Reading an antibody interface through its variants

The target is the pyridoxamine 5'-phosphate oxidase putative domain-containing protein from Actinomycetota.

Target sequence: MAQVIEENGELVIRLSLREKIFALHGNPRAKAVDLIATTESENPWSKEVLRGVRAPGTGIPYLVLLGTMRFKSGKDFTAIYKRGPVRIYEFKAGEFKRWVVSI

Starting antibody Fv, numbered sequentially along each chain: VH: EVQLVESGGGLVQPGGSLRLSCAASGFTSSTYFSNWVRQAPGKGLEWVGQIEPSNFDATTHYAESVKGRFTISRDDSKNSLYLQMNSLKTEDTAVYYCARIDYYNIIFFLYWGQGTTVTVSS VL: DIVMTQTPLSLSVTPGQPASISCKSSQSLYFLGLFNVLNWVLQKPGQSPQRLIYEASNRDSGVPDRFSGSGSGTDFTLKISRVEAEDVGVYYCMQDLDDITFGQGTKLEIK

The predicted pose of the binder on its target:
Amino acid sequence: MAQVIEENGELVIRLSLREKIFALHGNPRAKAVDLIATTESENPWSKEVLRGVRAPGTGIPYLVLLGTMRFKSGKDFTAIYKRGPVRIYEFKAGEFKRWVVSI
Amino acid sequence: EVQLVESGGGLVQPGGSLRLSCAASGFTSSTYFSNWVRQAPGKGLEWVGQIEPSNFDATTHYAESVKGRFTISRDDSKNSLYLQMNSLKTEDTAVYYCARIDYYNIIFFLYWGQGTTVTVSS
Amino acid sequence: DIVMTQTPLSLSVTPGQPASISCKSSQSLYFLGLFNVLNWVLQKPGQSPQRLIYEASNRDSGVPDRFSGSGSGTDFTLKISRVEAEDVGVYYCMQDLDDITFGQGTKLEIK
């Protein structure tokens, strides 16, 4: 499963080979100094957490949402498995506005 | 017809270097993961390392036994995969295969080349 | 790393008799709650490896139905219902969930 690690001043979502294929994306990276908030949600399959449309990636409601969620002002990376809780990482800069990752 | 052809094998002394190539032809997939797998004489298959697609920044991963000595690279314009082997040891003696994982229409395809032989001995 | 452990390492089988090979992984291969990322690969004498089974139980194209795969999570089995002379070679279980790792191989011989 996807894991958030820190290396050399960066936060990285470590994806397995199969996760990268299903996300159509390599390991997402962000500067640790750009992290502005970390929150948690028990209900990741909700409009309070999810925004935009999936492009690209794999999505099956309540089972997996793995890849990029695009909206007018940016994009989020999601690695959500089943109904368990997620951690939401919010960034002030970089490729993604947020990461939404199952814990 | 898809094909992977390895080349560049040969006889080399311990501590030497060698560069292997794998030429791909007939493939239409744009997203693929390329691997080197080796097989020592009379032994099983051992994964050596992988290079990710270029649009995933061509990130490389290596087995612990070769980390720091071997470098995988790719040249998509030539449909080629390379393995630079430095500081070679006798235990690196093997047939080296390139192996390719293509993702197409929800199916994972695994393709193998014919292999090229590397012999490391005095 | 995901470690793959195969048993037995060698099999000698009378033609027409069944064969069974076990593979255990150090981590679950059950991806997304949907399928097991476990392959069976055969290397016939003097040939490159070829995949027989993917996703634990699906035969690849052209593979005879005497080959069957089963198992889930960490425990997997390849069975050959009636071994034929053309089945000789070395059988590997292989995961491609997180990088690639192989079992040690099982050499199948006709006695």

All structures here are modelled, and the effects on binding are estimates that no experiment has tested.

The first candidate makes the heavy-chain change Y103F in CDR-H3, where the tyrosine rests against target Ile21. Is the binder predicted to attach better than before? No, about as before. The phenylalanine touches target Ile21 and Leu24, which suggests that the ring suffices without its hydroxyl. The starting design remains the baseline, the best design so far, on which the next candidate is built.

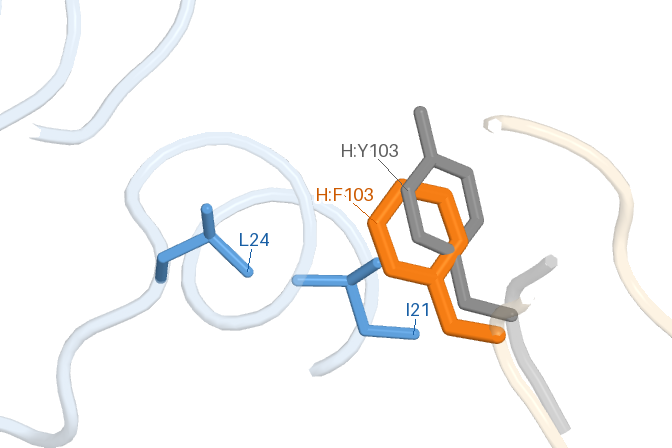
Heavy-chain Y103F beside target Ile21 and Leu24, with the old side chain gray, the new one orange and target residues blue. In every panel, a dashed line is a polar contact in that particular model; a bond that most other predictions lack is treated as absent in the text.

Heavy-chain Phe108, also in CDR-H3, lies against Arg18, Ile21 and Phe22 of a target helix. Does F108L raise, lower or preserve predicted binding? It raises it. Leucine keeps target Arg18 and Ile21 but gives up Phe22, so a smaller, more flexible side chain may simply fit better. F108L joins the baseline.

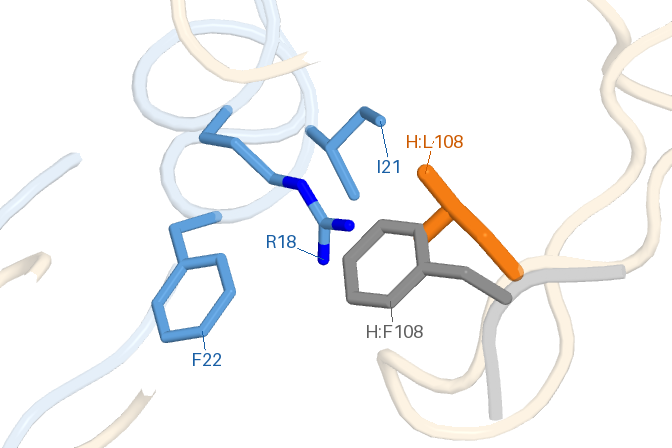
Heavy-chain F108L with target Arg18, Ile21 and Phe22.

Light-chain Val37, in CDR-L1, touches target Arg18. In which direction does V37M shift predicted affinity? Downward. Methionine still meets Arg18, but light-chain Leu34 loses target Leu63 and light-chain Phe35 loses target Phe22. The longer side chain probably displaces its own loop, and valine stays.

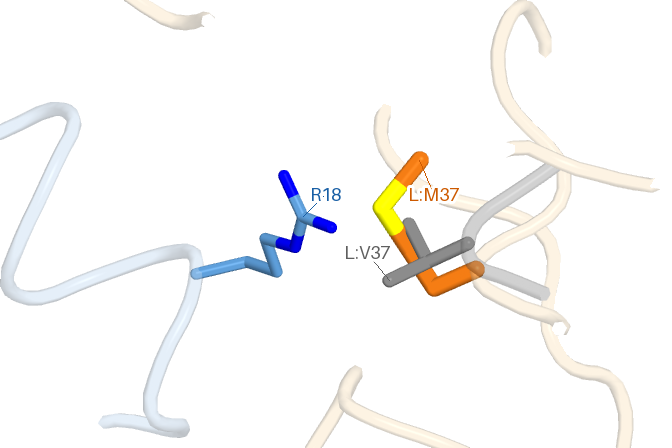
Light-chain V37M with target Arg18.

The next candidate combines heavy-chain I106G and L108F with light-chain D99T. Ile106 has no stable target partner, Leu108 meets target Arg18 and Ile21, and Asp99 grazes target Leu17. Does it gain or lose affinity against the baseline? It is predicted to lose affinity. Gly106 and Thr99 add no contact, while Phe108 regains target Phe22. Undoing the favorable F108L plausibly contributes to the loss.

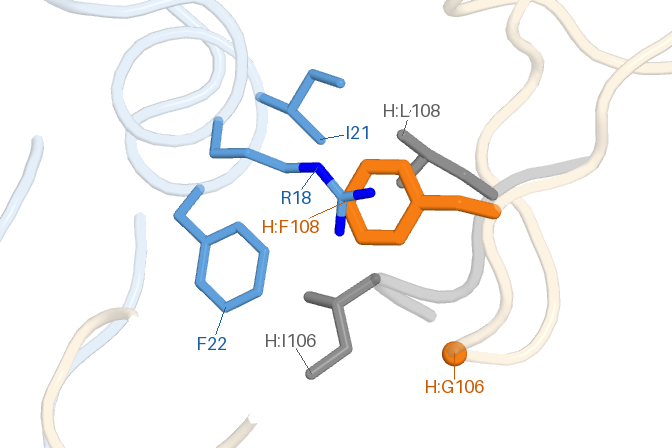
Heavy-chain L108F and I106G with target Arg18, Ile21 and Phe22.

Now take heavy-chain F56L and Y103M with light-chain D96S. Phe56, in CDR-H2, covers target Lys20 and the loop residues Leu24, His25 and Gly26. Tyr103 touches target Ile21 and Leu24 in this baseline, and Asp96 forms a salt bridge with target Arg18. Does the binder attach better? No, it is expected to attach far less well. Leu56 keeps only His25, Met103 keeps only Leu24, and Ser96 hydrogen-bonds to Arg18 without pairing with its charge. Both the thinner packing and the missing charge could matter.

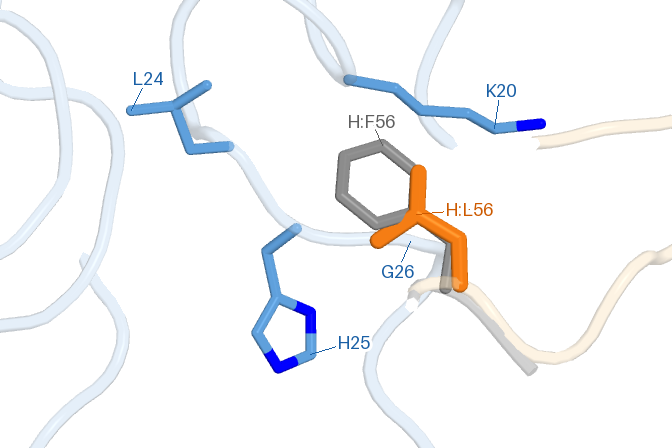
Heavy-chain F56L with target Lys20, Leu24, His25 and Gly26.

Heavy-chain I106E puts a charge in place of an isoleucine that makes no lasting contact. Is modelled binding raised, lowered or preserved? It is preserved. Glutamate finds no steady partner either, which probably explains the tolerance. The baseline keeps isoleucine.

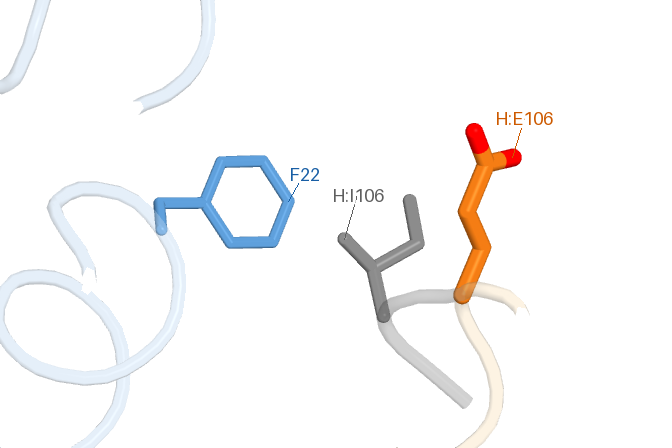
Heavy-chain I106E with target Phe22.

Light-chain Leu32, in CDR-L1, sits where the target's helical Phe22 meets its strand residues Val64 and Tyr81. Which way does L32R move affinity? Sharply downward, by prediction. Arginine touches target Met1 and Tyr81 but leaves Phe22 and Val64, and light-chain Asp96 and Leu97 lose their backbone hydrogen bonds to target Arg18. A long, charged side chain seems to suit this hydrophobic patch so poorly that CDR-L3 is disturbed too.

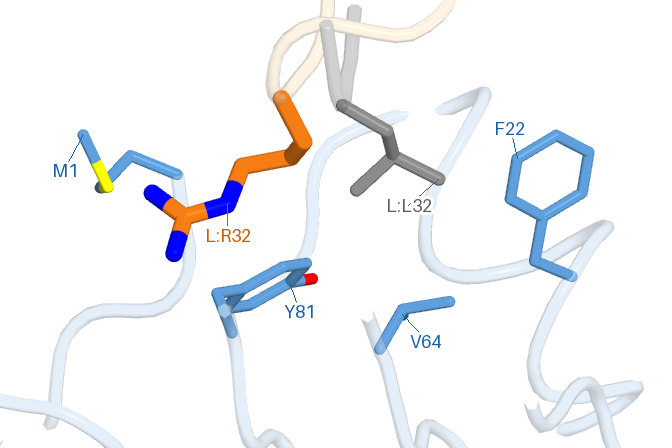
Light-chain L32R with target Met1, Phe22, Val64 and Tyr81.

Another candidate joins heavy-chain L108F to light-chain L32G and D99G. Leu108 touches target Arg18 and Ile21, Leu32 occupies that same hydrophobic patch, and Asp99 brushes target Leu17. Is affinity gained or lost? The prediction is a large loss. The binder cannot be placed reliably on the target, so there are no contacts to interpret. Removing the Leu32 side chain and loosening two loops with glycine are possible causes, alongside the return of Phe108.

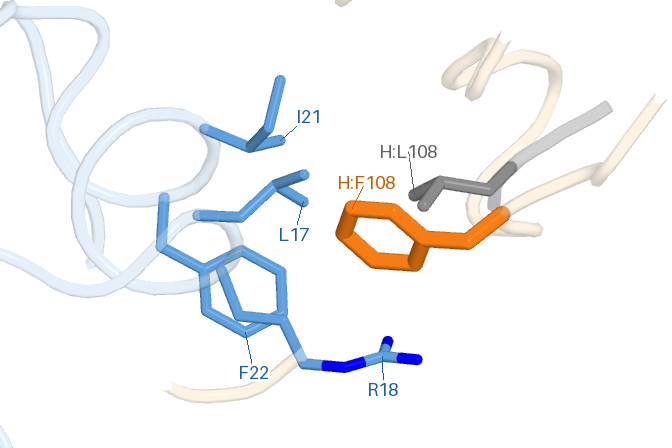
Heavy-chain L108F with target Leu17, Arg18, Ile21 and Phe22.

Light-chain Asp98, in CDR-L3, makes a salt bridge with target Arg14 and leans on target Ser16. Would you expect better attachment after D98G? No, the computed attachment is far poorer. Glycine loses both partners and only skims target Leu17, while light-chain Asp96 loses its backbone hydrogen bond to target Arg18. Asp98 likely supplies both a matching charge and support for the loop's shape.

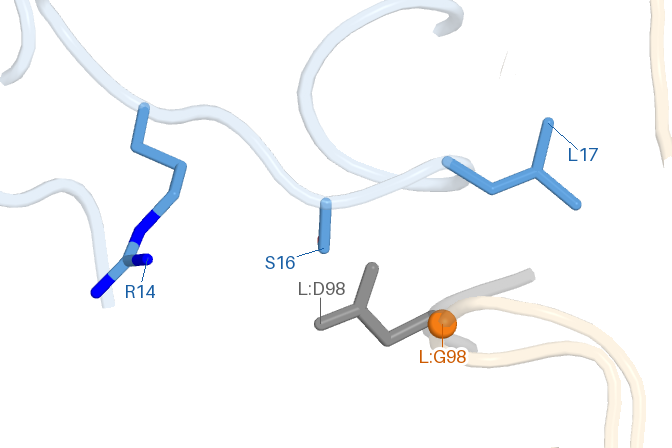
Light-chain D98G with target Arg14, Ser16 and Leu17.

Return to light-chain Val37, which rests on target Arg18. Does V37A raise, lower or preserve predicted binding? It raises it. Alanine still touches Arg18, light-chain Phe35 now reaches that arginine too, and light-chain Leu34 gains target Phe22. Read alongside V37M, this suggests a tight space where a small side chain lets the loop settle closer. V37A joins F108L in the baseline.

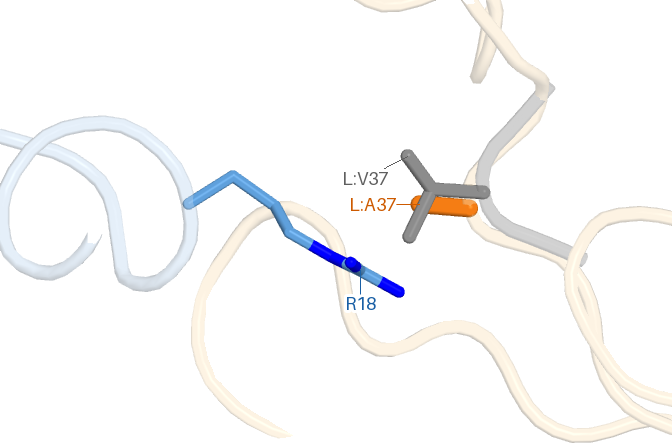
Light-chain V37A with target Arg18.

Consider heavy-chain L108I with light-chain D96G and L97N. Leu108 meets target Arg18 and Ile21, and Asp96 pairs with Arg18. Leu97 lies against that arginine while its backbone hydrogen-bonds to target Ser16, Leu17 and Arg18. Where does affinity go? It is expected to drop steeply. Ile108 keeps the same partners, but Gly96 loses its bonds to Arg18, and Asn97 retains only the backbone bonds to Leu17 and Arg18. Light-chain Glu55 picks up a salt bridge to Arg18, apparently too little to make up for the losses in CDR-L3.

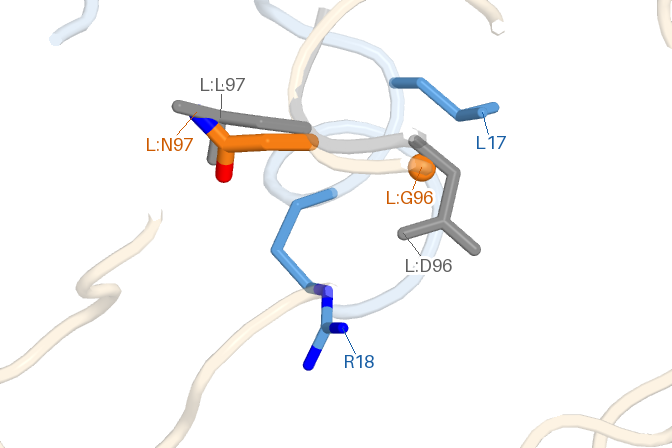
Light-chain L97N and D96G with target Leu17 and Arg18.

Heavy-chain N55S comes with light-chain F35Y and D99P. Asn55 has no regular target contact, Phe35 touches target Arg18 and Phe22, and Asp99 scarcely reaches target Leu17. Does this candidate gain or lose affinity? It loses predicted affinity. Tyr35 adds a hydrogen bond to Arg18, and Ser55 and Pro99 gain nothing, while light-chain Leu97 loses its backbone bond to target Ser16. Proline may distort CDR-L3, though the effects cannot be separated.

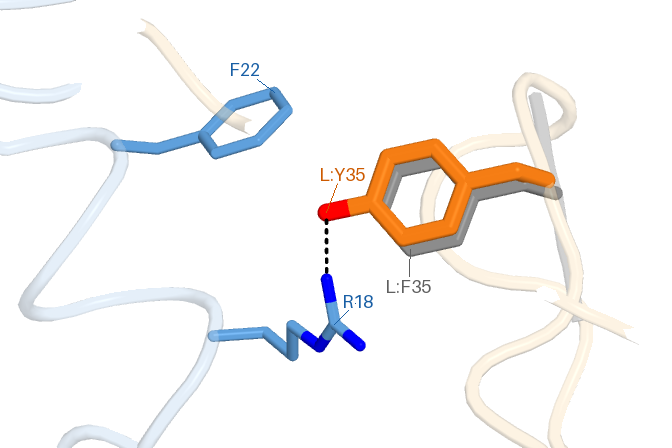
Light-chain F35Y with target Arg18 and Phe22.

Next are heavy-chain F56W and L108E with light-chain F35E. Phe56 covers target Lys20 and the Leu24 to Gly26 loop, Leu108 touches target Arg18 and Ile21, and Phe35 touches target Arg18 and Phe22. Does the binder attach better afterward? No, it is modelled to attach much less well. Trp56 keeps the old partners and both glutamates form salt bridges with Arg18, but Glu108 leaves Ile21 and light-chain Leu34 leaves Phe22. Stripping water from these acids may cost more than their salt bridges return.

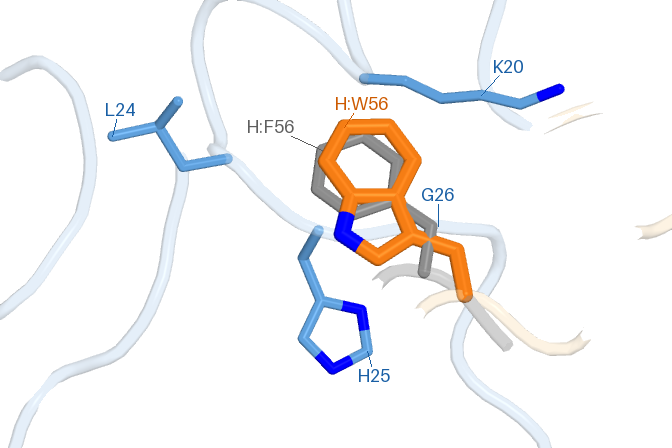
Heavy-chain F56W with target Lys20, Leu24, His25 and Gly26.

The heavy-chain changes F33Y, F56L and I106D arrive together. Phe33, in CDR-H1, sits against target Leu17 and Ile21, Phe56 spans target Lys20 and the nearby loop, and Ile106 touches target Phe22 in the present baseline. Is binding raised, lowered or preserved? Predicted binding is greatly lowered. Tyr33 loses Leu17, Leu56 loses Lys20 and Gly26, and Asp106 has no steady partner. Each change sheds contact, so the loss may be shared among them.

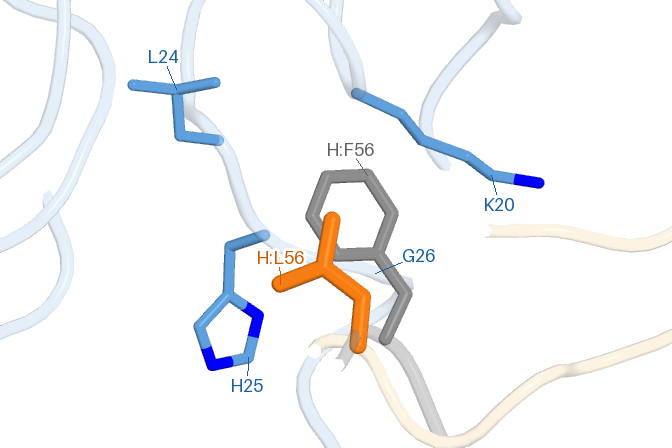
Heavy-chain F56L with target Lys20, Leu24, His25 and Gly26.

Suppose heavy-chain F56I accompanies light-chain F31Y and L97I. Phe56 again covers target Lys20 and the loop, Phe31 lies along target Arg18, Glu19 and Phe22, and Leu97 holds target Ser16 to Arg18 through its backbone. Which way does computed affinity shift? Far downward. Tyr31 and Ile97 keep their predecessors' contacts, whereas Ile56 reaches only target Leu24 and His25. Target Phe22 gains heavy-chain Tyr103 but loses heavy-chain Ile106 and light-chain Leu34. The missing ring at heavy-chain 56 is a recurring suspect, though not an isolated one.

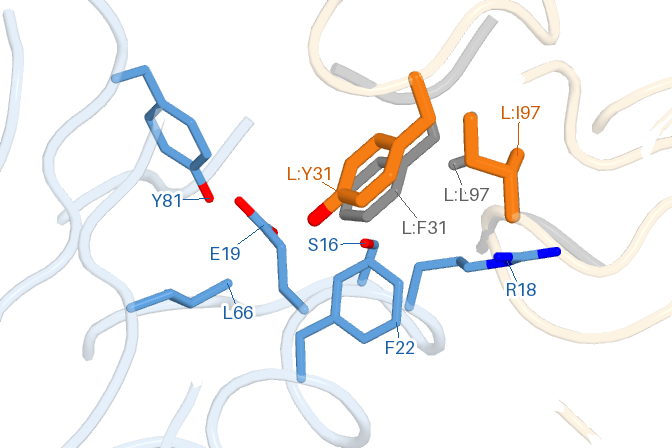
Light-chain F31Y and L97I with target Ser16, Arg18, Glu19, Phe22, Leu66 and Tyr81.

Heavy-chain Y103P is combined with light-chain F35H and A37G. Tyr103 touches target Ile21 and Leu24, Phe35 meets target Arg18 and Phe22, and Ala37 adjoins Arg18. Is there a gain or a loss of affinity? A loss is predicted. Pro103 keeps only Ile21, His35 keeps only Phe22, and Gly37 hardly reaches Arg18. Heavy-chain Leu108 also leaves that arginine. Reduced packing around it may outweigh the contacts gained elsewhere, which include a salt bridge from light-chain Glu55.

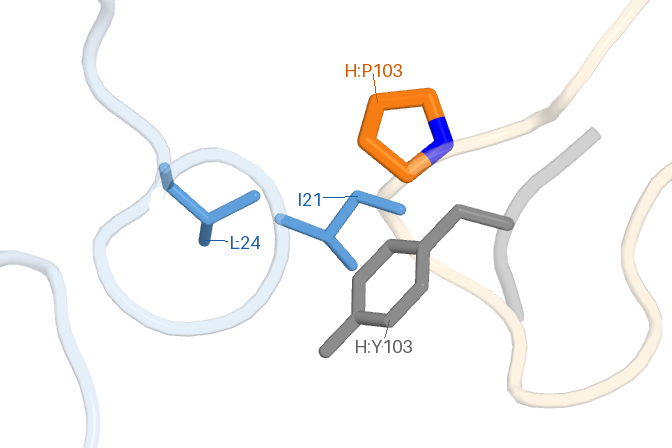
Heavy-chain Y103P with target Ile21 and Leu24.

Now combine heavy-chain Y103F and I106Y with light-chain F35I. Tyr103 rests on target Ile21 and Leu24, Ile106 on target Phe22, and Phe35 on target Arg18 and Phe22. Does the binder attach better than before? Yes, it is predicted to attach better. Phe103 keeps the same partners, while Tyr106 holds Phe22 and extends to target Thr58 on a strand, touching it and making a hydrogen bond. Ile35 keeps only Phe22. Heavy-chain Phe33 gains target Lys20, while light-chain Leu34 and Ala37 lose Phe22 and Arg18, respectively. The reach to Thr58 is a plausible reason, since Y103F alone was neutral earlier, but F35I may also contribute. All three changes enter the baseline.

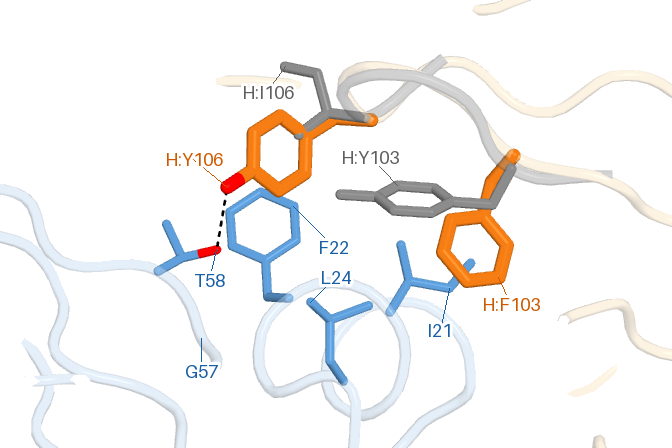
Heavy-chain I106Y and Y103F with target Ile21, Phe22, Leu24, Gly57 and Thr58.

Take heavy-chain F33Y and Y106I with light-chain D96Q. Phe33 touches target Leu17, Lys20 and Ile21, Tyr106 spans target Phe22 and Thr58, and Asp96 pairs with target Arg18. Do these changes raise, lower or preserve modelled binding? They lower it greatly. Tyr33 and heavy-chain Phe56 both lose Lys20, Ile106 falls short of Thr58, and Gln96 keeps the backbone hydrogen bond to Arg18 without the salt bridge. Any of these losses could contribute, and the baseline stands.

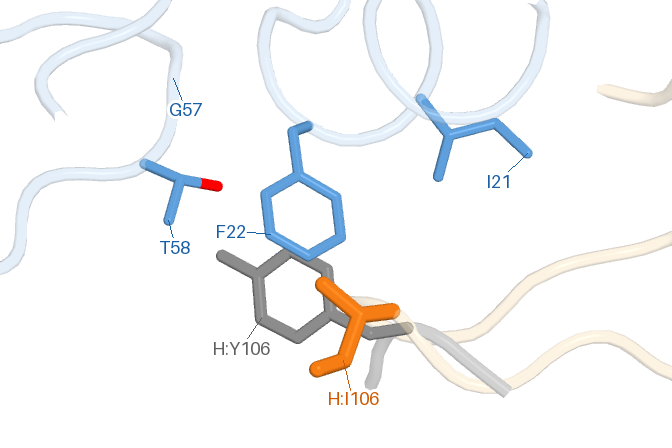
Heavy-chain Y106I with target Ile21, Phe22, Gly57 and Thr58.

The best design overall carries heavy-chain Y103F, I106Y and F108L with light-chain F35I and V37A. It is predicted to bind far better than the start, and its interface is modelled with confidence.

Its sequence: VH: EVQLVESGGGLVQPGGSLRLSCAASGFTSSTYFSNWVRQAPGKGLEWVGQIEPSNFDATTHYAESVKGRFTISRDDSKNSLYLQMNSLKTEDTAVYYCARIDFYNYILFLYWGQGTTVTVSS VL: DIVMTQTPLSLSVTPGQPASISCKSSQSLYFLGLINALNWVLQKPGQSPQRLIYEASNRDSGVPDRFSGSGSGTDFTLKISRVEAEDVGVYYCMQDLDDITFGQGTKLEIK

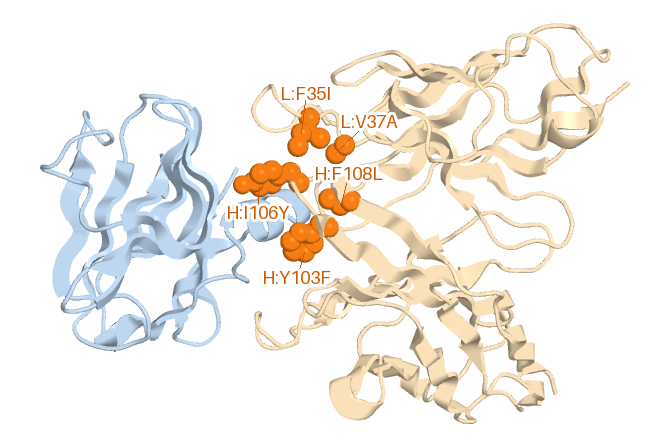
The final complex, with the target pale blue, the binder pale orange and side chains that differ from the start as orange spheres.

The predictions favor a binder that surrounds the target helix from Leu17 to Phe22 with hydrophobic side chains and well-placed acids. Light-chain Asp96 and Asp98 pair with target Arg18 and Arg14, and the backbone of light-chain Leu97 holds the start of the helix. Heavy-chain Glu52 and His61 engage target Lys20, though neither is varied here.

Around target Phe22, the favored design has a ring at light-chain 31 and aliphatic side chains at light-chain 32 and 35. Near target Arg18, modest size is preferred, with alanine at light-chain 37 and leucine at heavy-chain 108. Evidence from combined changes, which is less certain, supports phenylalanine at heavy-chain 33 and 56, an aromatic ring at 103, and a tyrosine at 106 that reaches target Thr58.

The predictions argue against arginine at light-chain 32, bulk at light-chain 37 and glycine at light-chain 98. More tentatively, they disfavor removing the charge at light-chain 96 or the ring at heavy-chain 56, and replacing the hydrophobic neighbors of target Arg18 with extra acids.